Interviewer: How does a small binder grip a surface that mixes oily aromatic rings with charged side chains? That is the problem at this site on a bacterial nuclear transport factor 2 family protein.

The target is: MNKLLKQYKEDVSSIDSIINALYEVISGEKGEERDWDRERNLFHPEARLIVIKKENNHLETKIMTSDEFIQYAKPFIDKIGFYEYEIARKVEEFGHVVHVWSTFESKYSKEDEKFYTRGINSIQLLNDQKRWWVMNIYWNKETDEFPLPEKYCN

The starting minibinder, 67 residues long, is: SRNRSGFSPERKAEYVALLQKAIDEQLEKLRQELEASGGAPDVRRSVERQASFLRTFFAIAVRFVLN

Predicted complex (target, then binder):
Amino acid sequence: MNKLLKQYKEDVSSIDSIINALYEVISGEKGEERDWDRERNLFHPEARLIVIKKENNHLETKIMTSDEFIQYAKPFIDKIGFYEYEIARKVEEFGHVVHVWSTFESKYSKEDEKFYTRGINSIQLLNDQKRWWVMNIYWNKETDEFPLPEKYCN
Amino acid sequence: SRNRSGFSPERKAEYVALLQKAIDEQLEKLRQELEASGGAPDVRRSVERQASFLRTFFAIAVRFVLN
């Protein structure tokens, strides 16, 4: 599968490409199976994804590997159509360490004119001199309690 | 609020039913795994952890549809 290997290499060749791949791999129409091997390729073997859920003012966190994220997202993500895309980015770089503050919007379908939610992904990246790796990602969605500051929308 | 588009009530019901079917299938697989183990304590702990994560993603997906 030489084309897939080339895409996977391109995905991890720059900060721009790995962030774009992150959004592309979770996006799709209702019933469309995601490329989970492409998703898995973006994350360092020791990387963690953190899901934060707040209910009735109680905060819960679920920390998982990329394989676990796939396991728990896969049964649901393709049932309802889901497109998430970046609208703005702040990047901090020092040596091999990069933090990306990535502002996103989400739609039910590409054809929707309006987003239904937005938020910020906090993404830690590593350049190990061979490729870029996602080391950590967690996020918060905009709510009435936490309106998205304008400085992160452009 | 910033969520303006939303689904129709009929579409919301359809999608919630699809999500409900999906989690029912996943939880049944876990029940069968535990039963096959004879209720082994380490398997029970693993199944309970997995069910907790599945319910979290189910709740996220349902909120996504209803909002």

Designer: Every structure and binding effect we discuss is computed, not measured. Each mutant is compared with the current lead, the best design so far.

Interviewer: What does Leu19→Tyr + Thr56→Asp do to the binder?

Designer: It is predicted to bind far more weakly. Leu19 originally touches target Phe76 and Lys79, and Thr56 touches target Lys53 and Lys62. Aspartate might seem suited to lysines, but no reliable pose emerges to show what goes wrong.

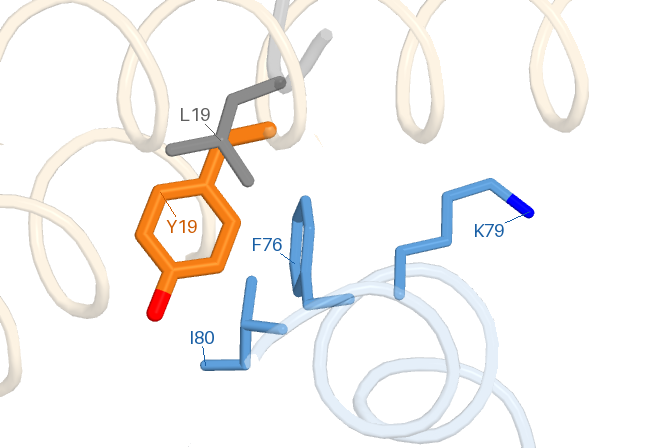
Leu19→Tyr near target Phe76, Lys79 and Ile80, with the old side chain gray, the new orange and target residues blue. The close-ups each come from a single predicted structure, whose polar contacts are dashed; only those that persist from model to model count as bonds in the text.

Interviewer: And Leu54→Lys + Phe57→Gln?

Designer: That is predicted to be severely damaging. Both original residues contact target Tyr72 and Phe76, and Phe57 also reaches target Val51, Met64, Phe69 and Ala73. The mutant's placement is uncertain, but polar replacements probably suit this oily patch poorly.

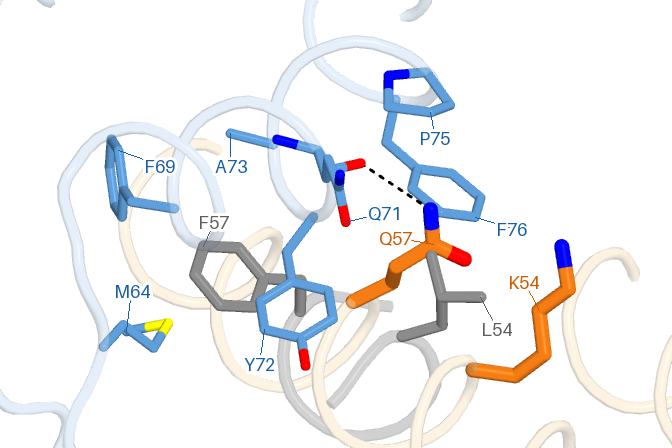
Leu54→Lys + Phe57→Gln beside target Met64, Phe69, Tyr72 and Phe76.

Interviewer: What about Arg2→Ile + Asn3→Asp + Phe7→Tyr?

Designer: This mutant is predicted to bind more tightly and becomes the current lead. Loop positions 2 and 3 lose their steady contacts, including Arg2's salt bridge to target Asp144, while position 7 stays against target Tyr108. Relieving repulsion between Arg2 and target Arg118 may help, though no substitution is isolated.

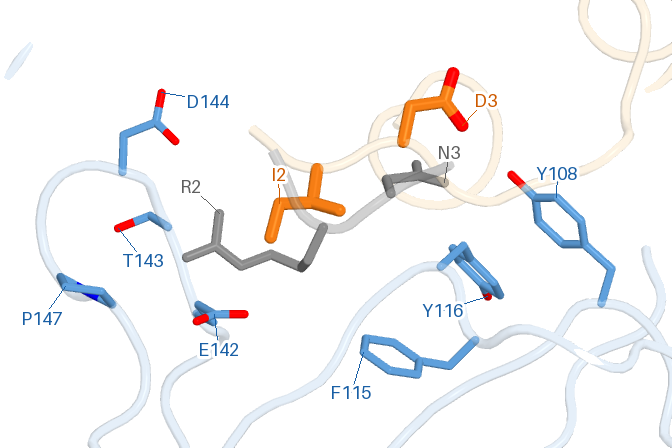
Arg2→Ile + Asn3→Asp near target Phe115, Tyr116 and Asp144.

Interviewer: Tyr7→Phe + Tyr15→Phe + Phe57→Arg?

Designer: It is predicted to bind much more weakly, with no dependable pose. Two substitutions merely remove hydroxyls, so I suspect the charge introduced at Phe57's hydrophobic site.

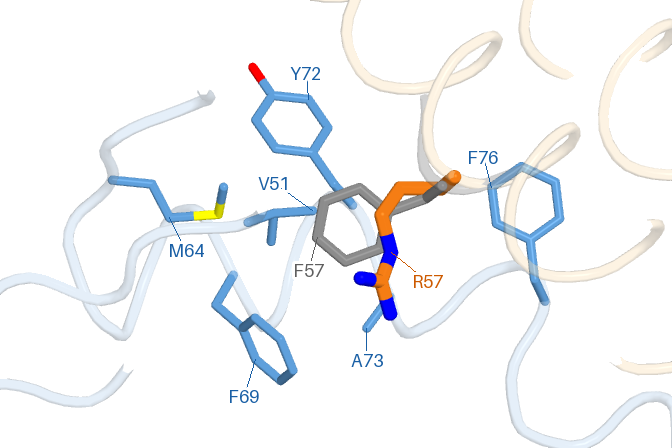
Phe57→Arg overlaid on the lead's pose, near target Met64, Phe69 and Tyr72.

Interviewer: How does Arg4→Pro + Arg49→Glu fare?

Designer: The pair is predicted to be very damaging. Arg49's salt bridge to target Glu68 disappears, the binder shifts, and its Phe64 leaves target Ile80 and Tyr108. The glutamates may repel each other, and proline may constrain the loop.

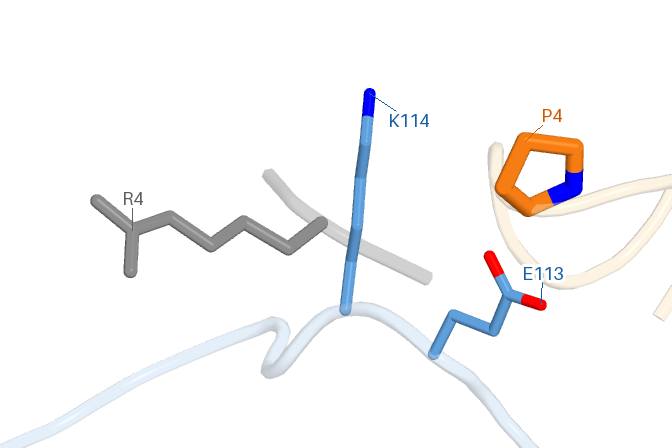
Arg4→Pro near target Glu113 and Lys114, with the old binder overlaid on the new pose.

Interviewer: And Phe64→Tyr + Val65→Gly?

Designer: This one is predicted to bind more weakly. Phe64 lies against target Ile80, Phe82, Tyr108 and Tyr116, whereas tyrosine meets target Lys141. Glycine gives up valine's contact with target Ile80 and may loosen the second helix's end.

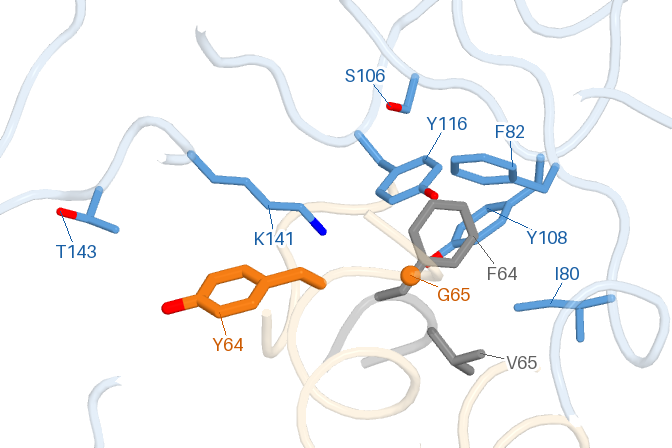
Phe64→Tyr + Val65→Gly among target Ile80, Tyr108, Tyr116 and Lys141.

Interviewer: Arg4→Met + Leu19→Val?

Designer: These are predicted to be strongly damaging. Arg4 only grazes the target, while Leu19 rests on target Phe76. Valine is shorter and less suited to helices, a possible cause, although the mutant cannot be placed reliably.

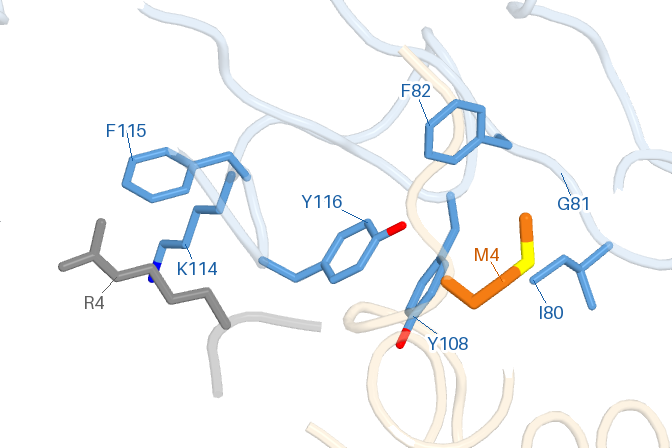
Arg4→Met overlaid on the lead's pose, near target Lys114 and Tyr116.

Interviewer: What happens with Tyr7→His + Phe57→Trp + Asn67→Lys?

Designer: The mutant is predicted to bind far more weakly, and its pose is unresolved. Tryptophan may overfill Phe57's site, but Tyr7's contact with target Tyr108 and Asn67's hydrogen bond to the backbone of target Tyr116 are also at stake.

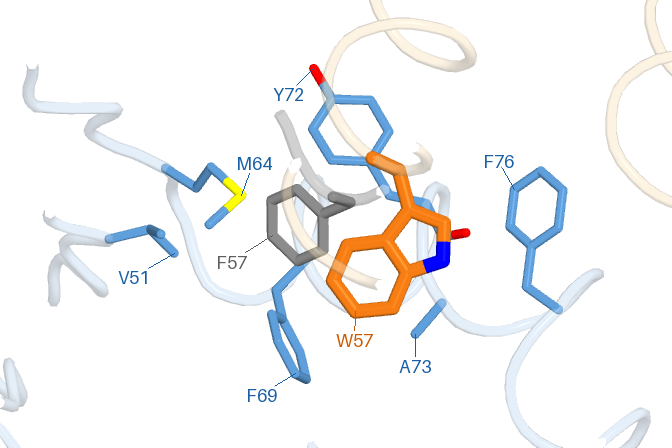
Phe57→Trp among target Val51, Met64, Phe69, Tyr72 and Phe76.

Interviewer: Phe58→Asn + Ala59→Glu?

Designer: Together they are predicted to be highly damaging. Phe58 leans on target Phe76, while Ala59 just brushes target Lys53. Lost aromatic packing is plausible, though no trustworthy pose confirms it.

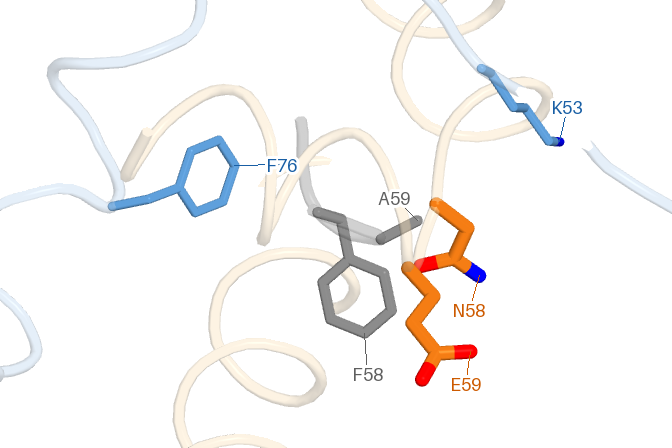
Phe58→Asn + Ala59→Glu beside target Lys53 and Phe76.

Interviewer: How about Ser5→Leu + Gln50→Arg + Asn67→Leu?

Designer: It is predicted to bind much more weakly. In the lead, Gln50 hydrogen-bonds to target Gln71, and Asn67 to the target backbone. Leucine's side chain cannot hydrogen-bond and arginine may not fit, but an uncertain pose leaves the cause open.

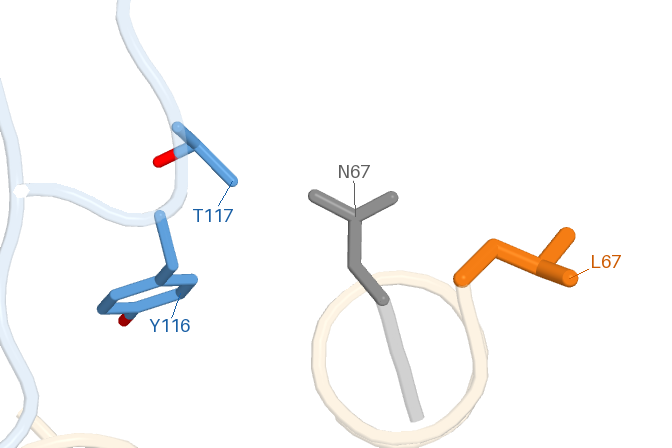
Asn67→Leu overlaid on the lead's pose, near target Tyr116 and Thr117.

Interviewer: Phe57→Ser + Ile60→Val + Arg63→His?

Designer: This combination is predicted to be severely damaging. The binder shifts, and Val60 meets target Phe69 and Tyr72, perhaps filling space that Phe57 vacates. New contacts form, but binder Tyr7, Tyr15 and Gln26 each lose one.

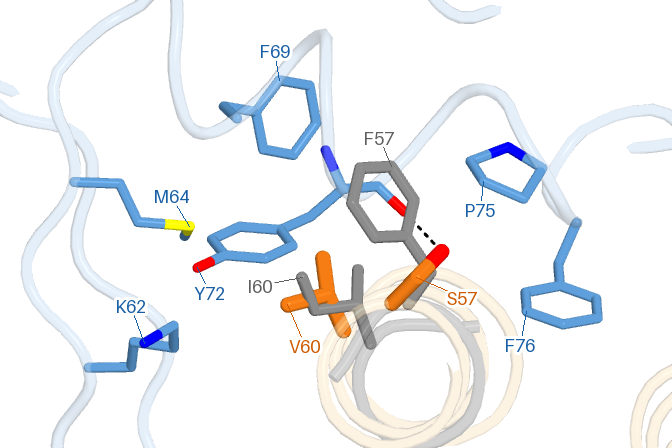
Phe57→Ser + Ile60→Val near target Phe69, Tyr72 and Phe76, with the old binder overlaid on the new pose.

Interviewer: And Tyr7→Phe + Phe64→Asp?

Designer: The pair is predicted to be advantageous, making this the current lead. Asp64 trades most of phenylalanine's packing for a salt bridge to target Lys141. Restored Phe7 touches target Tyr108 and Asp112, binder Arg11 pairs with that aspartate, and binder Tyr15 moves from target Lys30 to Tyr108. The new charge pairs may outweigh the lost packing, though neither substitution earns sole credit.

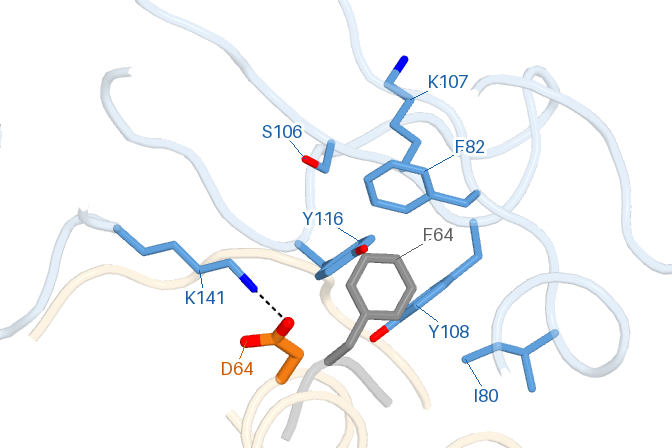
Phe64→Asp among target Ile80, Tyr108, Tyr116 and Lys141.

Interviewer: Tyr15→Leu + Thr56→Phe?

Designer: They are predicted to be tolerated, leaving the lead unchanged. Leu15 keeps the contacts with target Ile80 and Tyr108. Phe56 loses threonine's hydrogen bond to target Glu60 but reaches target Val51, possibly an even trade.

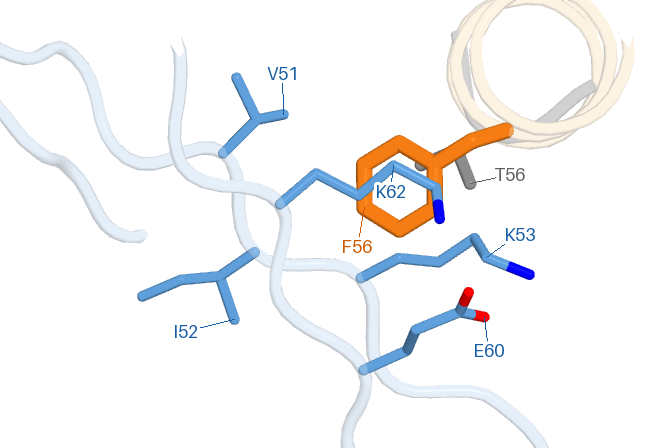
Thr56→Phe beside target Val51, Lys53, Glu60 and Lys62.

Interviewer: What of Asp3→Asn + Phe53→Tyr + Thr56→Phe?

Designer: This mutant is predicted to bind about as tightly, so the lead stays. Position 3 still lacks a steady partner, and Tyr53 retains target Lys62, Met64 and Tyr72. Phe56 covers more of the target's strands without evident gain.

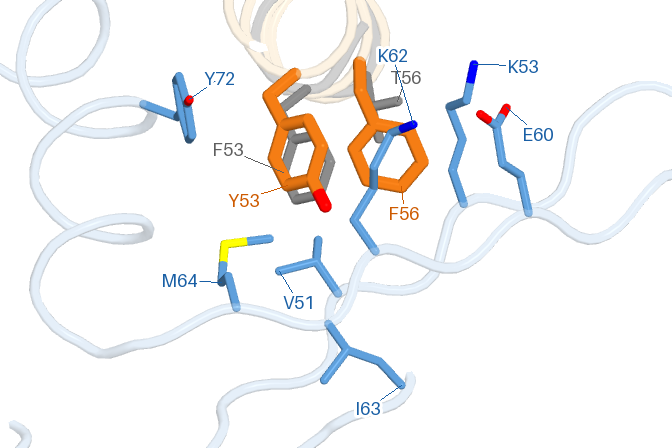
Phe53→Tyr + Thr56→Phe near target Lys53, Lys62, Met64 and Tyr72.

Interviewer: Ile23→Trp + Asp64→Met?

Designer: It is predicted to bind far more weakly. The new methionine touches target Ile80 and Phe82, but the salt bridge to target Lys141 goes, as do contacts made by binder Ser5, Phe7 and Tyr15. Those losses may explain it, although bulky Trp23, still on target Phe76, could contribute.

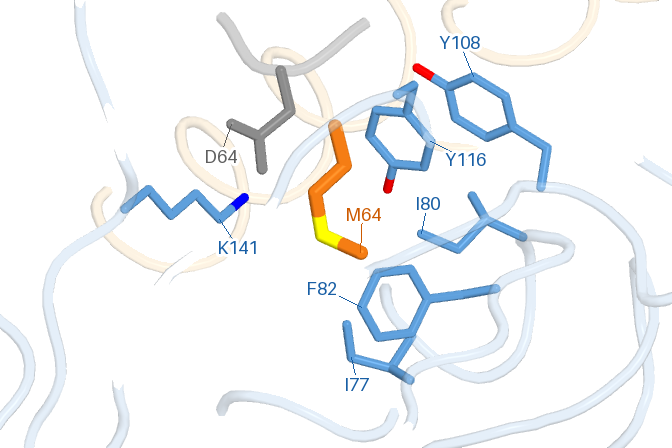
Asp64→Met among target Ile80, Phe82, Tyr108 and Lys141.

Interviewer: And Ile23→Leu + Glu25→Leu?

Designer: These are predicted to be tolerated but are not carried forward. Leu23 stays on target Phe76. Salt bridges from Glu25 to target Lys79 and from Arg11 to target Asp112 vanish, perhaps offset by new packing, such as binder Phe7 on target Ile80.

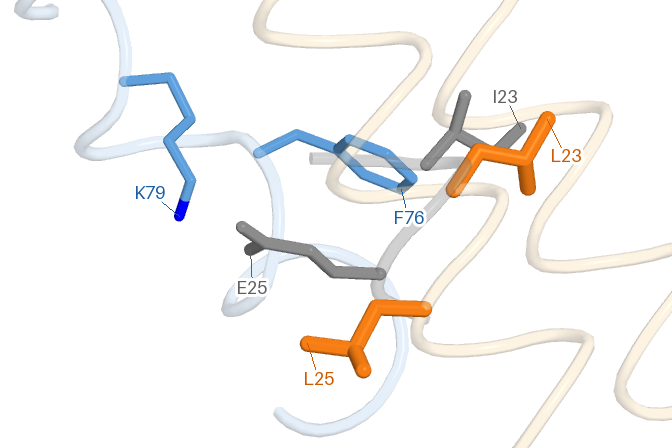
Ile23→Leu + Glu25→Leu beside target Phe76 and Lys79.

Interviewer: Arg4→Leu + Phe58→Trp?

Designer: That pair is predicted to be very damaging. In the lead, Arg4 rests on target Tyr116 and Phe58 on target Phe76. Tryptophan may crowd the interface, but without a credible pose either substitution could be responsible.

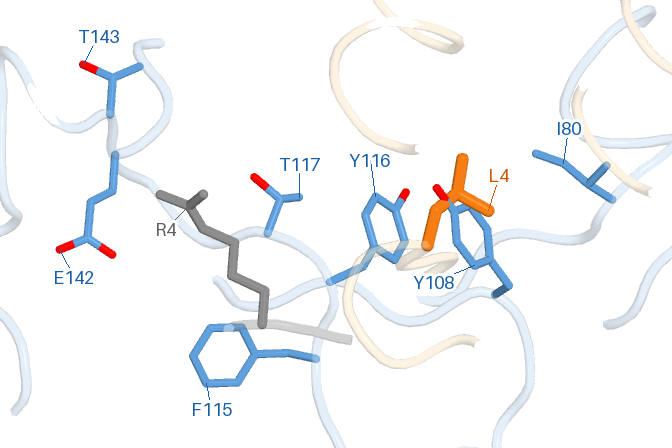
Arg4→Leu overlaid on the lead's pose, near target Phe115 and Tyr116.

Interviewer: Which design ranks best overall?

Designer: The one carrying Arg2→Ile + Asn3→Asp + Phe64→Asp, with position 7 back to phenylalanine. It is predicted to bind far more tightly than the start.

Its sequence is: SIDRSGFSPERKAEYVALLQKAIDEQLEKLRQELEASGGAPDVRRSVERQASFLRTFFAIAVRDVLN

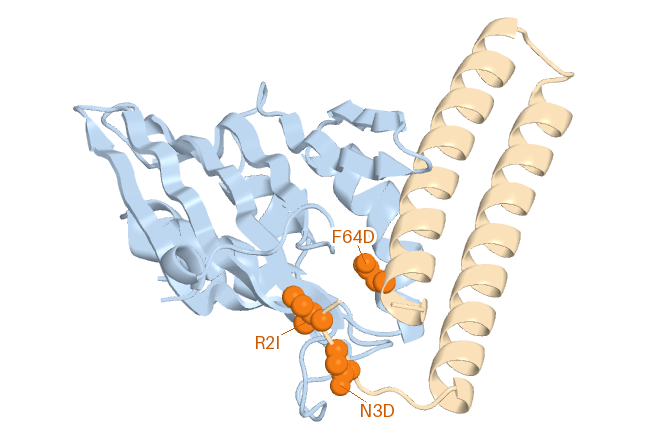
The final complex, with the target pale blue, the binder pale orange and side chains differing from the start as orange spheres.

Interviewer: So what does this target want from a binder?

Designer: The predictions favor a hydrophobic center, with binder Phe57 on the patch around target Phe69, Tyr72 and Phe76, supported by binder Leu19, Ile23, Phe53, Leu54 and Phe58. Around it they favor complementary polar groups: binder Arg49, Gln50, Asp64 and Arg11 facing target Glu68, Gln71, Lys141 and Asp112, respectively. On the binder, phenylalanine or tyrosine suits positions 7 and 53, leucine appears acceptable at 15, 23 and 25, and phenylalanine at 56.

They argue against replacing Phe57 or Phe58 with polar or larger residues, reversing the charge at 49, or giving up Asp64. Every mutant combines substitutions, so these preferences for individual positions remain inferences.